A phenylalanine near the start of a helix marked one edge of the target site, alongside a second helix lined with leucine, methionine and valine. The target was a response regulator receiver domain-containing protein from Oxalobacteraceae, and the binder was a 117-residue nanobody. Every structure and outcome here reflects a prediction model's reading of the interface, and none came from an experiment.

Target sequence: MNIPRLVPEEGAALPSRRVLLIDDNDDARDLMGMVLELHGHQVAMAHNGLAGLDRARDFMPEVVFLDLGMPVMDGYETAVGLRGIPGLERVWIVALSGWNDQATLARTRLAGFDYHLTKPANFEIIDNFLYGDWTRLRQ

Starting nanobody: EVQLVESGGGLVQPGGSLRLSCAASGGTSSTDIMGWFRQAPGKEREFVAAILWSLGRTAYADSVKGRFTISADNSKNTAYLQMNSLKPEDTAVYYCAKVRNDFTIDWGQGTLVTVSS

Structure prediction before any mutation:
């Protein structure tokens, strides 16, 4: 999917995003968080869905990268929970999974995910998404 | 193929300083993140510092903030770690690292830093 990229006016920086990472793989989550922070984003992290919902209430993310295959509370349940938080009804929720088949894509759409990225993540794709024109992506 | 060569390790007294260098063969790009990790005897490898070449933005572990400074010289394809106010707890093998776009890491061979009186 090609997303039109935001083009800053001369002398202006690209916007910083508030990004929440929810993933039970500590090493992968922490590395992605460091990379995003180095690129100028504000990052919060959570190791499971329940912790992610708690963190989202006070962090108020613009984008959530959410692993689908977490134990206890999976990514689908977590996405539904995020939509129920006042002020986050329209947050961008991006699924991270090892699967890209039609059943996975259909289930993520029904759970209210806005976008899907197949693991392993590629930063160029993440960067293009974060600096894309989100008004053209929704609906 | 990328090869990372660390240098500058050695023995230093507490309160002293060292500067580590990491030369990257095969060049660097504007999306490259270079960094340093360390592993003390009997401990897991831990993050120390990283720099994004294109923007000069840096990140540090809390244990080294204010004492260590990472920098880059694109003309030499080299990252530097200036380590000041060294403590015995900083004793470790220091590994240069390059983070790829797919979030895998290329590792150097390591250079030993010993902080001891």

Residues are numbered sequentially along each chain, without an antibody numbering scheme. The phenylalanine was the target's F123, and the second helix ran through its L31, M32, M34, V35, L38 and H39. The nanobody met that helix with all three CDR loops and framework residue F47, while CDR3 also reached F123. Each mutant was compared with the template, the best design up to that point.

The first mutant, L52→A, was predicted to bind worse. In CDR2, the leucine had rested against the target's L38 and H39, and with alanine no reliable pose emerged. A lone methyl group probably could not cover the same surface.

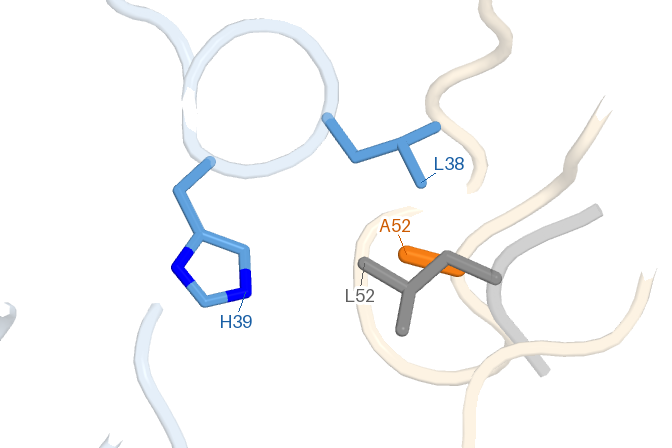
The L52→A edit beside target L38 and H39, with the old side chain in gray, the new one in orange and target residues in blue. Throughout, dashed lines are the polar contacts of just the one model drawn; the discussion ignores those that don't recur across predictions.

D102→M, in CDR3, was strongly disfavored by the calculation. The aspartate had only grazed the target's A121, yet the mutant could not be placed with confidence. So slight a contact does not explain the result.

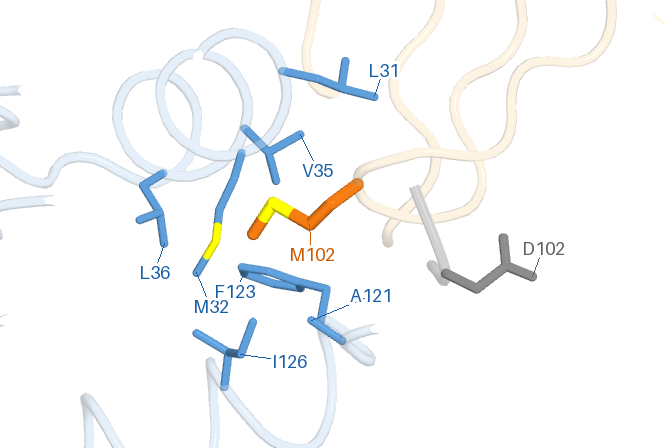
D102→M laid onto the template's pose, near target residues including A121, F123 and I126.

R57→Y was expected to reduce affinity sharply. This CDR2 arginine had lain along the target's L38, H39 and G40 and hydrogen-bonded to the H39 backbone. Tyrosine left the pose uncertain, perhaps because a rigid ring cannot mimic a flexible, positively charged side chain reaching the exposed carbonyls at a helix end.

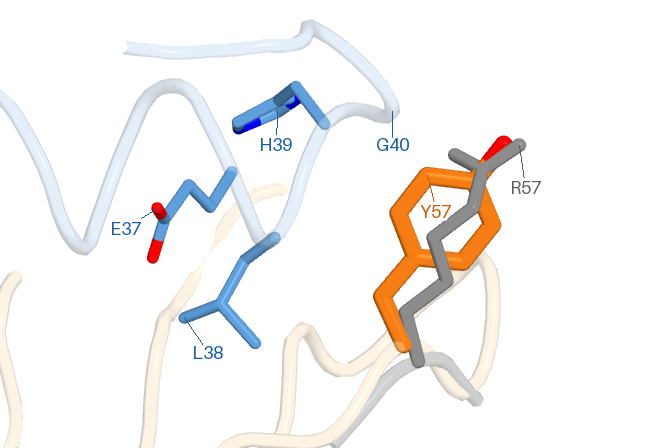
R57→Y laid onto the template's pose, with target E37, L38, H39 and G40.

With A59→I, predicted affinity was essentially unchanged. The CDR2 alanine had touched the target's L38. Isoleucine reached M34 as well, and the binder's R57 gained a hydrogen bond to the target's L38 backbone. The extra contacts brought no clear benefit, so alanine stayed.

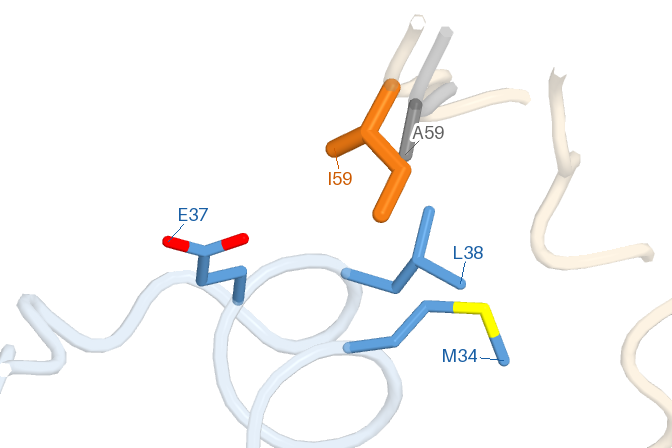
A59→I next to target M34, E37 and L38.

I33→V/N101→L was predicted to bind far better and became the template. In CDR1, valine kept isoleucine's contacts with the target's V35 and L38. In CDR3, leucine retained the backbone-to-backbone hydrogen bond with target F123 and added packing against F123 and E124. The binder's T31 now touched target V35 and hydrogen-bonded through its backbone to H39. Its R57 bonded to the target's L38 backbone, while its F103 lost touch with target L31. A nonpolar leucine plausibly suited the aromatic ring, and the smaller valine may have let CDR1 settle closer, but the two contributions could not be separated.

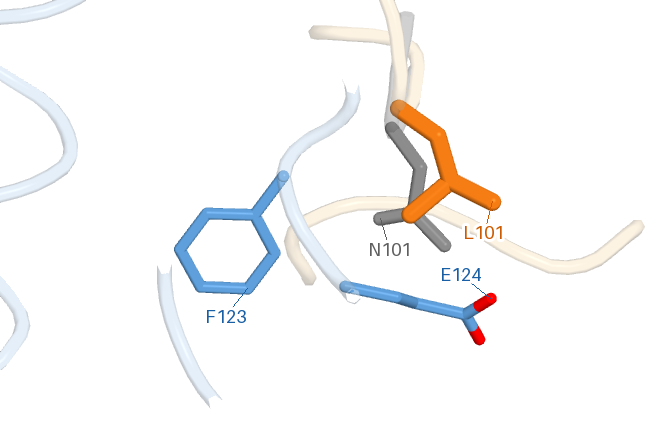
The N101→L edit with target F123 and E124.

L52→Y/L101→S was far inferior by the score, and no dependable pose remained. The binder's leucines had covered target L38 and H39 on one side and F123 and E124 on the other. A bulky tyrosine or a small, polar serine could each have upset that packing.

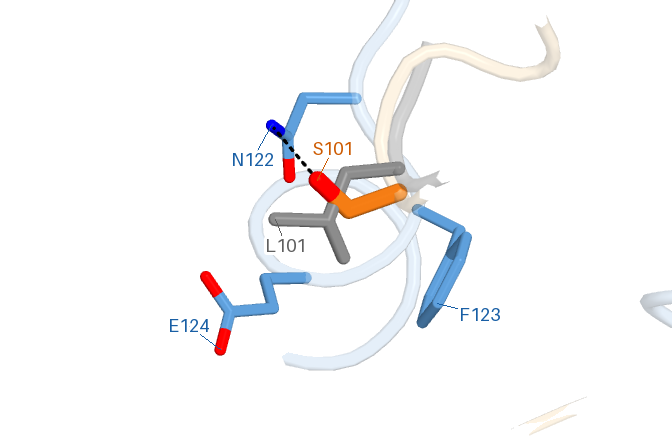
The L101→S edit with target N122, F123 and E124.

The calculation also heavily disfavored L52→M/V99→M. In the template, V99 of CDR3 sat on the target's L31 and V35, with the binder's L52 farther along the same helix. The mutant had no convincing placement. Both replacements were hydrophobic, which suggested that shape mattered too at one or both positions.

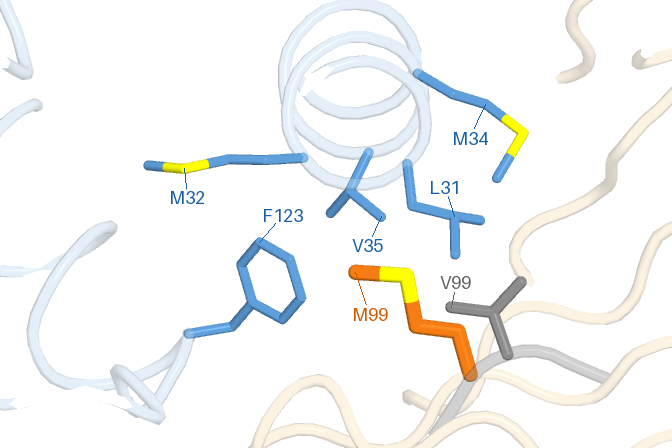
The V99→M edit among target L31, M32, M34, V35 and F123.

I105→V was predicted to bind much worse. Valine still touched the target's L31, as this CDR3 isoleucine had, but the binder's T31 lost its contacts with target V35, H39 and F123. Removing a single carbon may have shifted how the nanobody sat, with the cost appearing in another loop.

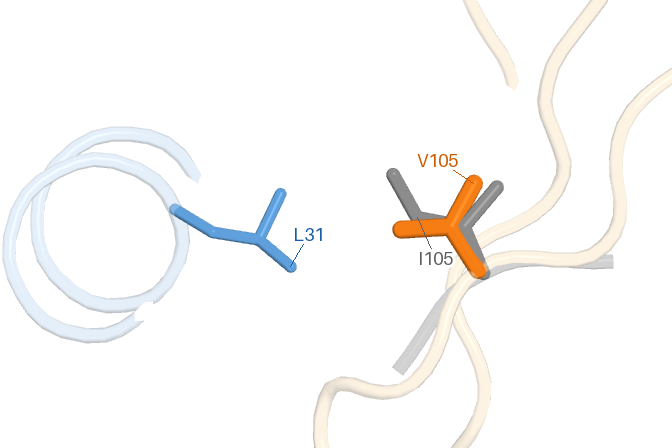
I105→V against target L31.

For L101→W/F103→D, a steep fall in affinity was expected. The binder's F103 had nestled among target M32, V35, A121, F123 and I126, and the mutant yielded no trustworthy pose. Burying a carboxylate in such a nonpolar pocket is usually costly, though the large tryptophan replacing L101 beside target F123 may also have contributed.

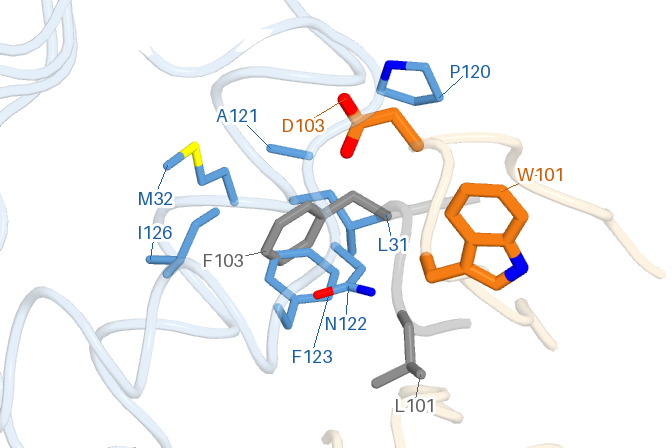
F103→D and L101→W, with target residues including M32, A121, F123 and I126.

V33→F was strongly disfavored by the calculation. Valine had fitted against the target's V35 and L38, whereas phenylalanine left the binding mode unresolved. Since isoleucine had also fitted here, the space seemed to accept a branched aliphatic side chain more readily than a ring.

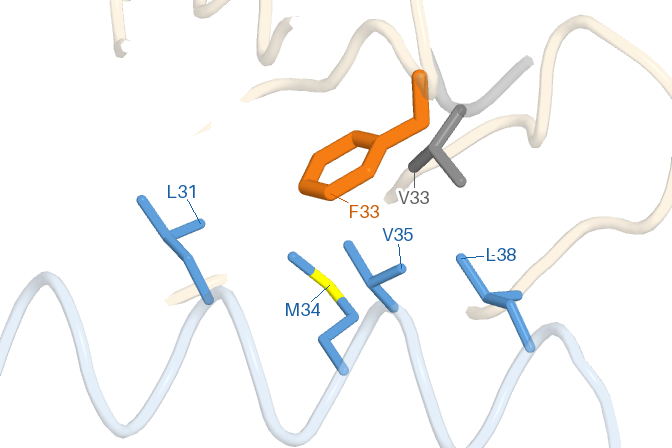
V33→F facing target L31, M34, V35 and L38.

W53→I was expected to enhance affinity, and it was carried into the template. Neither side chain made persistent contact with the target at this CDR2 position, so the contacts offer no explanation. An indirect effect on the loop's shape was one possibility.

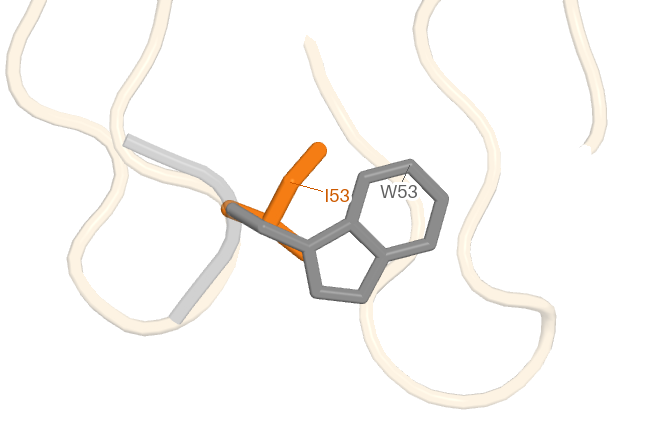
W53→I, with no target residue near enough to be drawn.

L101→S/F103→L proved far inferior by the score. Serine preserved the backbone hydrogen bond to target F123 and the contact with E124, but no longer packed against F123. Leucine reached target M32 and V35 while giving up A121, F123 and I126, and the binder's T31 lost its contacts too. Keeping the backbone bond was apparently not enough once the surrounding side chains shrank.

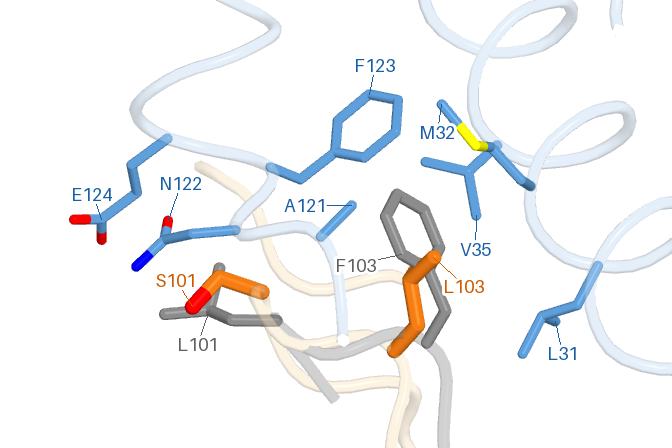
F103→L and L101→S, with target residues including M32, V35, F123 and E124.

Much weaker binding was predicted for L52→F/V99→L. The original residues had covered target L38 and H39, and L31 and V35, respectively, and the larger pair produced no credible pose. Every replacement of the binder's L52 had now ended this way, hinting at a close fit there, although only alanine was tried alone.

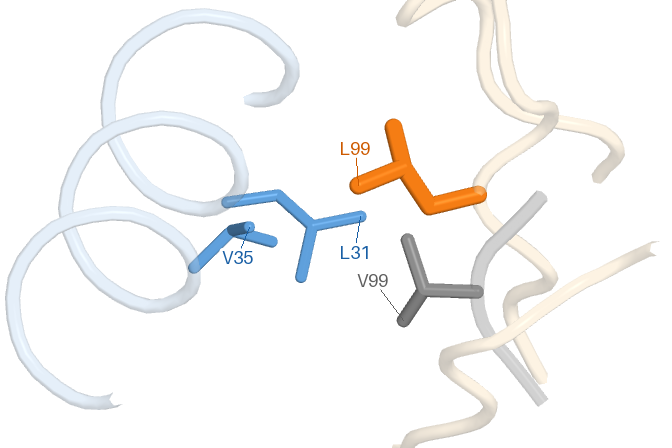
The V99→L edit with target L31 and V35.

T31→S/I105→V was expected to reduce affinity greatly. The binder's threonine had packed against target V35 and F123 and bonded through its backbone to H39, whereas serine held no lasting contact. Valine at position 105 still met target L31. The binder's V33 and V99 both left target V35, while its V33 picked up target M34 and its A59 touched L38. Because I105→V alone had already detached T31 in the earlier template, the loss could not be assigned to serine.

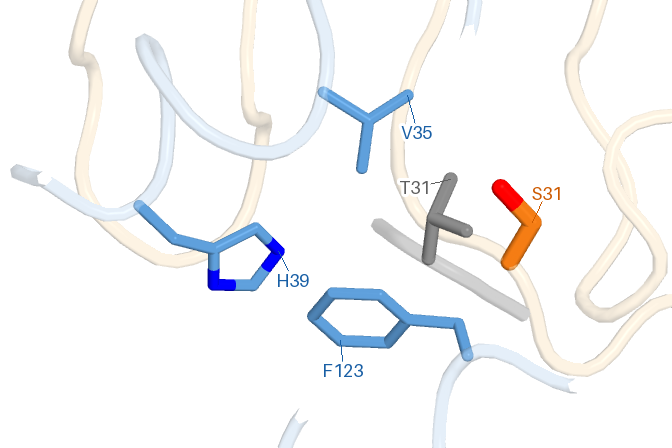
The T31→S edit with target V35, H39 and F123.

V99→F/I105→V was predicted to bind worse. Phenylalanine kept the contacts with target L31 and V35 and added M34, and the shortened residue 105 stayed on L31. The binder's F103 regained target L31, but its A50 lost M34. The drop was milder than in the other mutants carrying I105→V, so the ring may have partly compensated, though it was never tested alone.

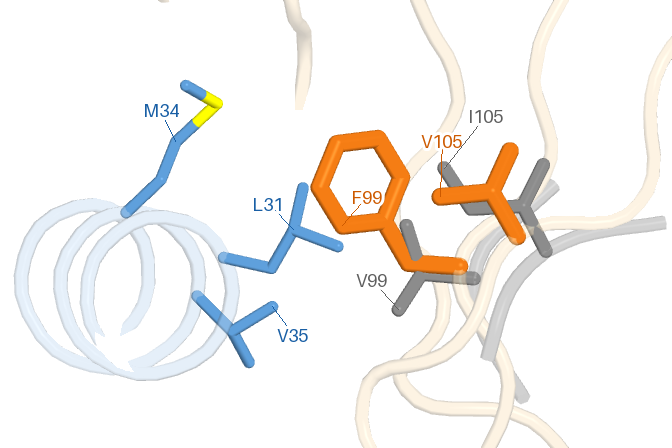
V99→F and I105→V over target L31, M34 and V35.

The best design overall carried I33→V/W53→I/N101→L. It was predicted to bind far better than the starting nanobody, with a confidently modelled interface.

Final nanobody: EVQLVESGGGLVQPGGSLRLSCAASGGTSSTDVMGWFRQAPGKEREFVAAILISLGRTAYADSVKGRFTISADNSKNTAYLQMNSLKPEDTAVYYCAKVRLDFTIDWGQGTLVTVSS

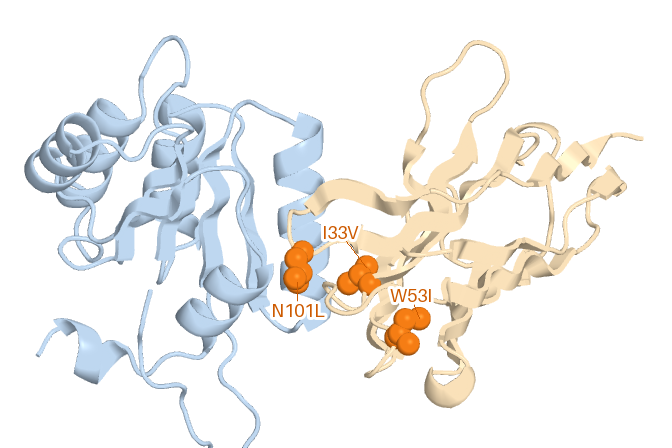
The final complex, with the target in pale blue, the binder in pale orange and the side chains that differ from the start as orange spheres.

The predictions favored a binder that covered this largely nonpolar site with closely fitted side chains. In CDR3, that meant aromatic F103 in the pocket formed by target M32, V35, A121, F123 and I126, and nonpolar L101 against target F123, backed by a main-chain hydrogen bond. Along the target helix, the preferred design placed the binder's I105 and V99 on L31, its F47 and A50 on M34, its T31 and compact V33 on V35, and its L52 on L38 and H39. The calculation also preferred the binder's R57 for hydrogen bonding at the helix end, D102 beside target P120, and isoleucine over tryptophan at the noncontacting position 53.

The binder edits to avoid, by these predictions, were shortening L52 or I105, putting a ring at 33 or 57, and placing methionine at 102. Paired edits that made 101 polar, shrank or charged 103, or altered 52 and 99 together were disfavored as well.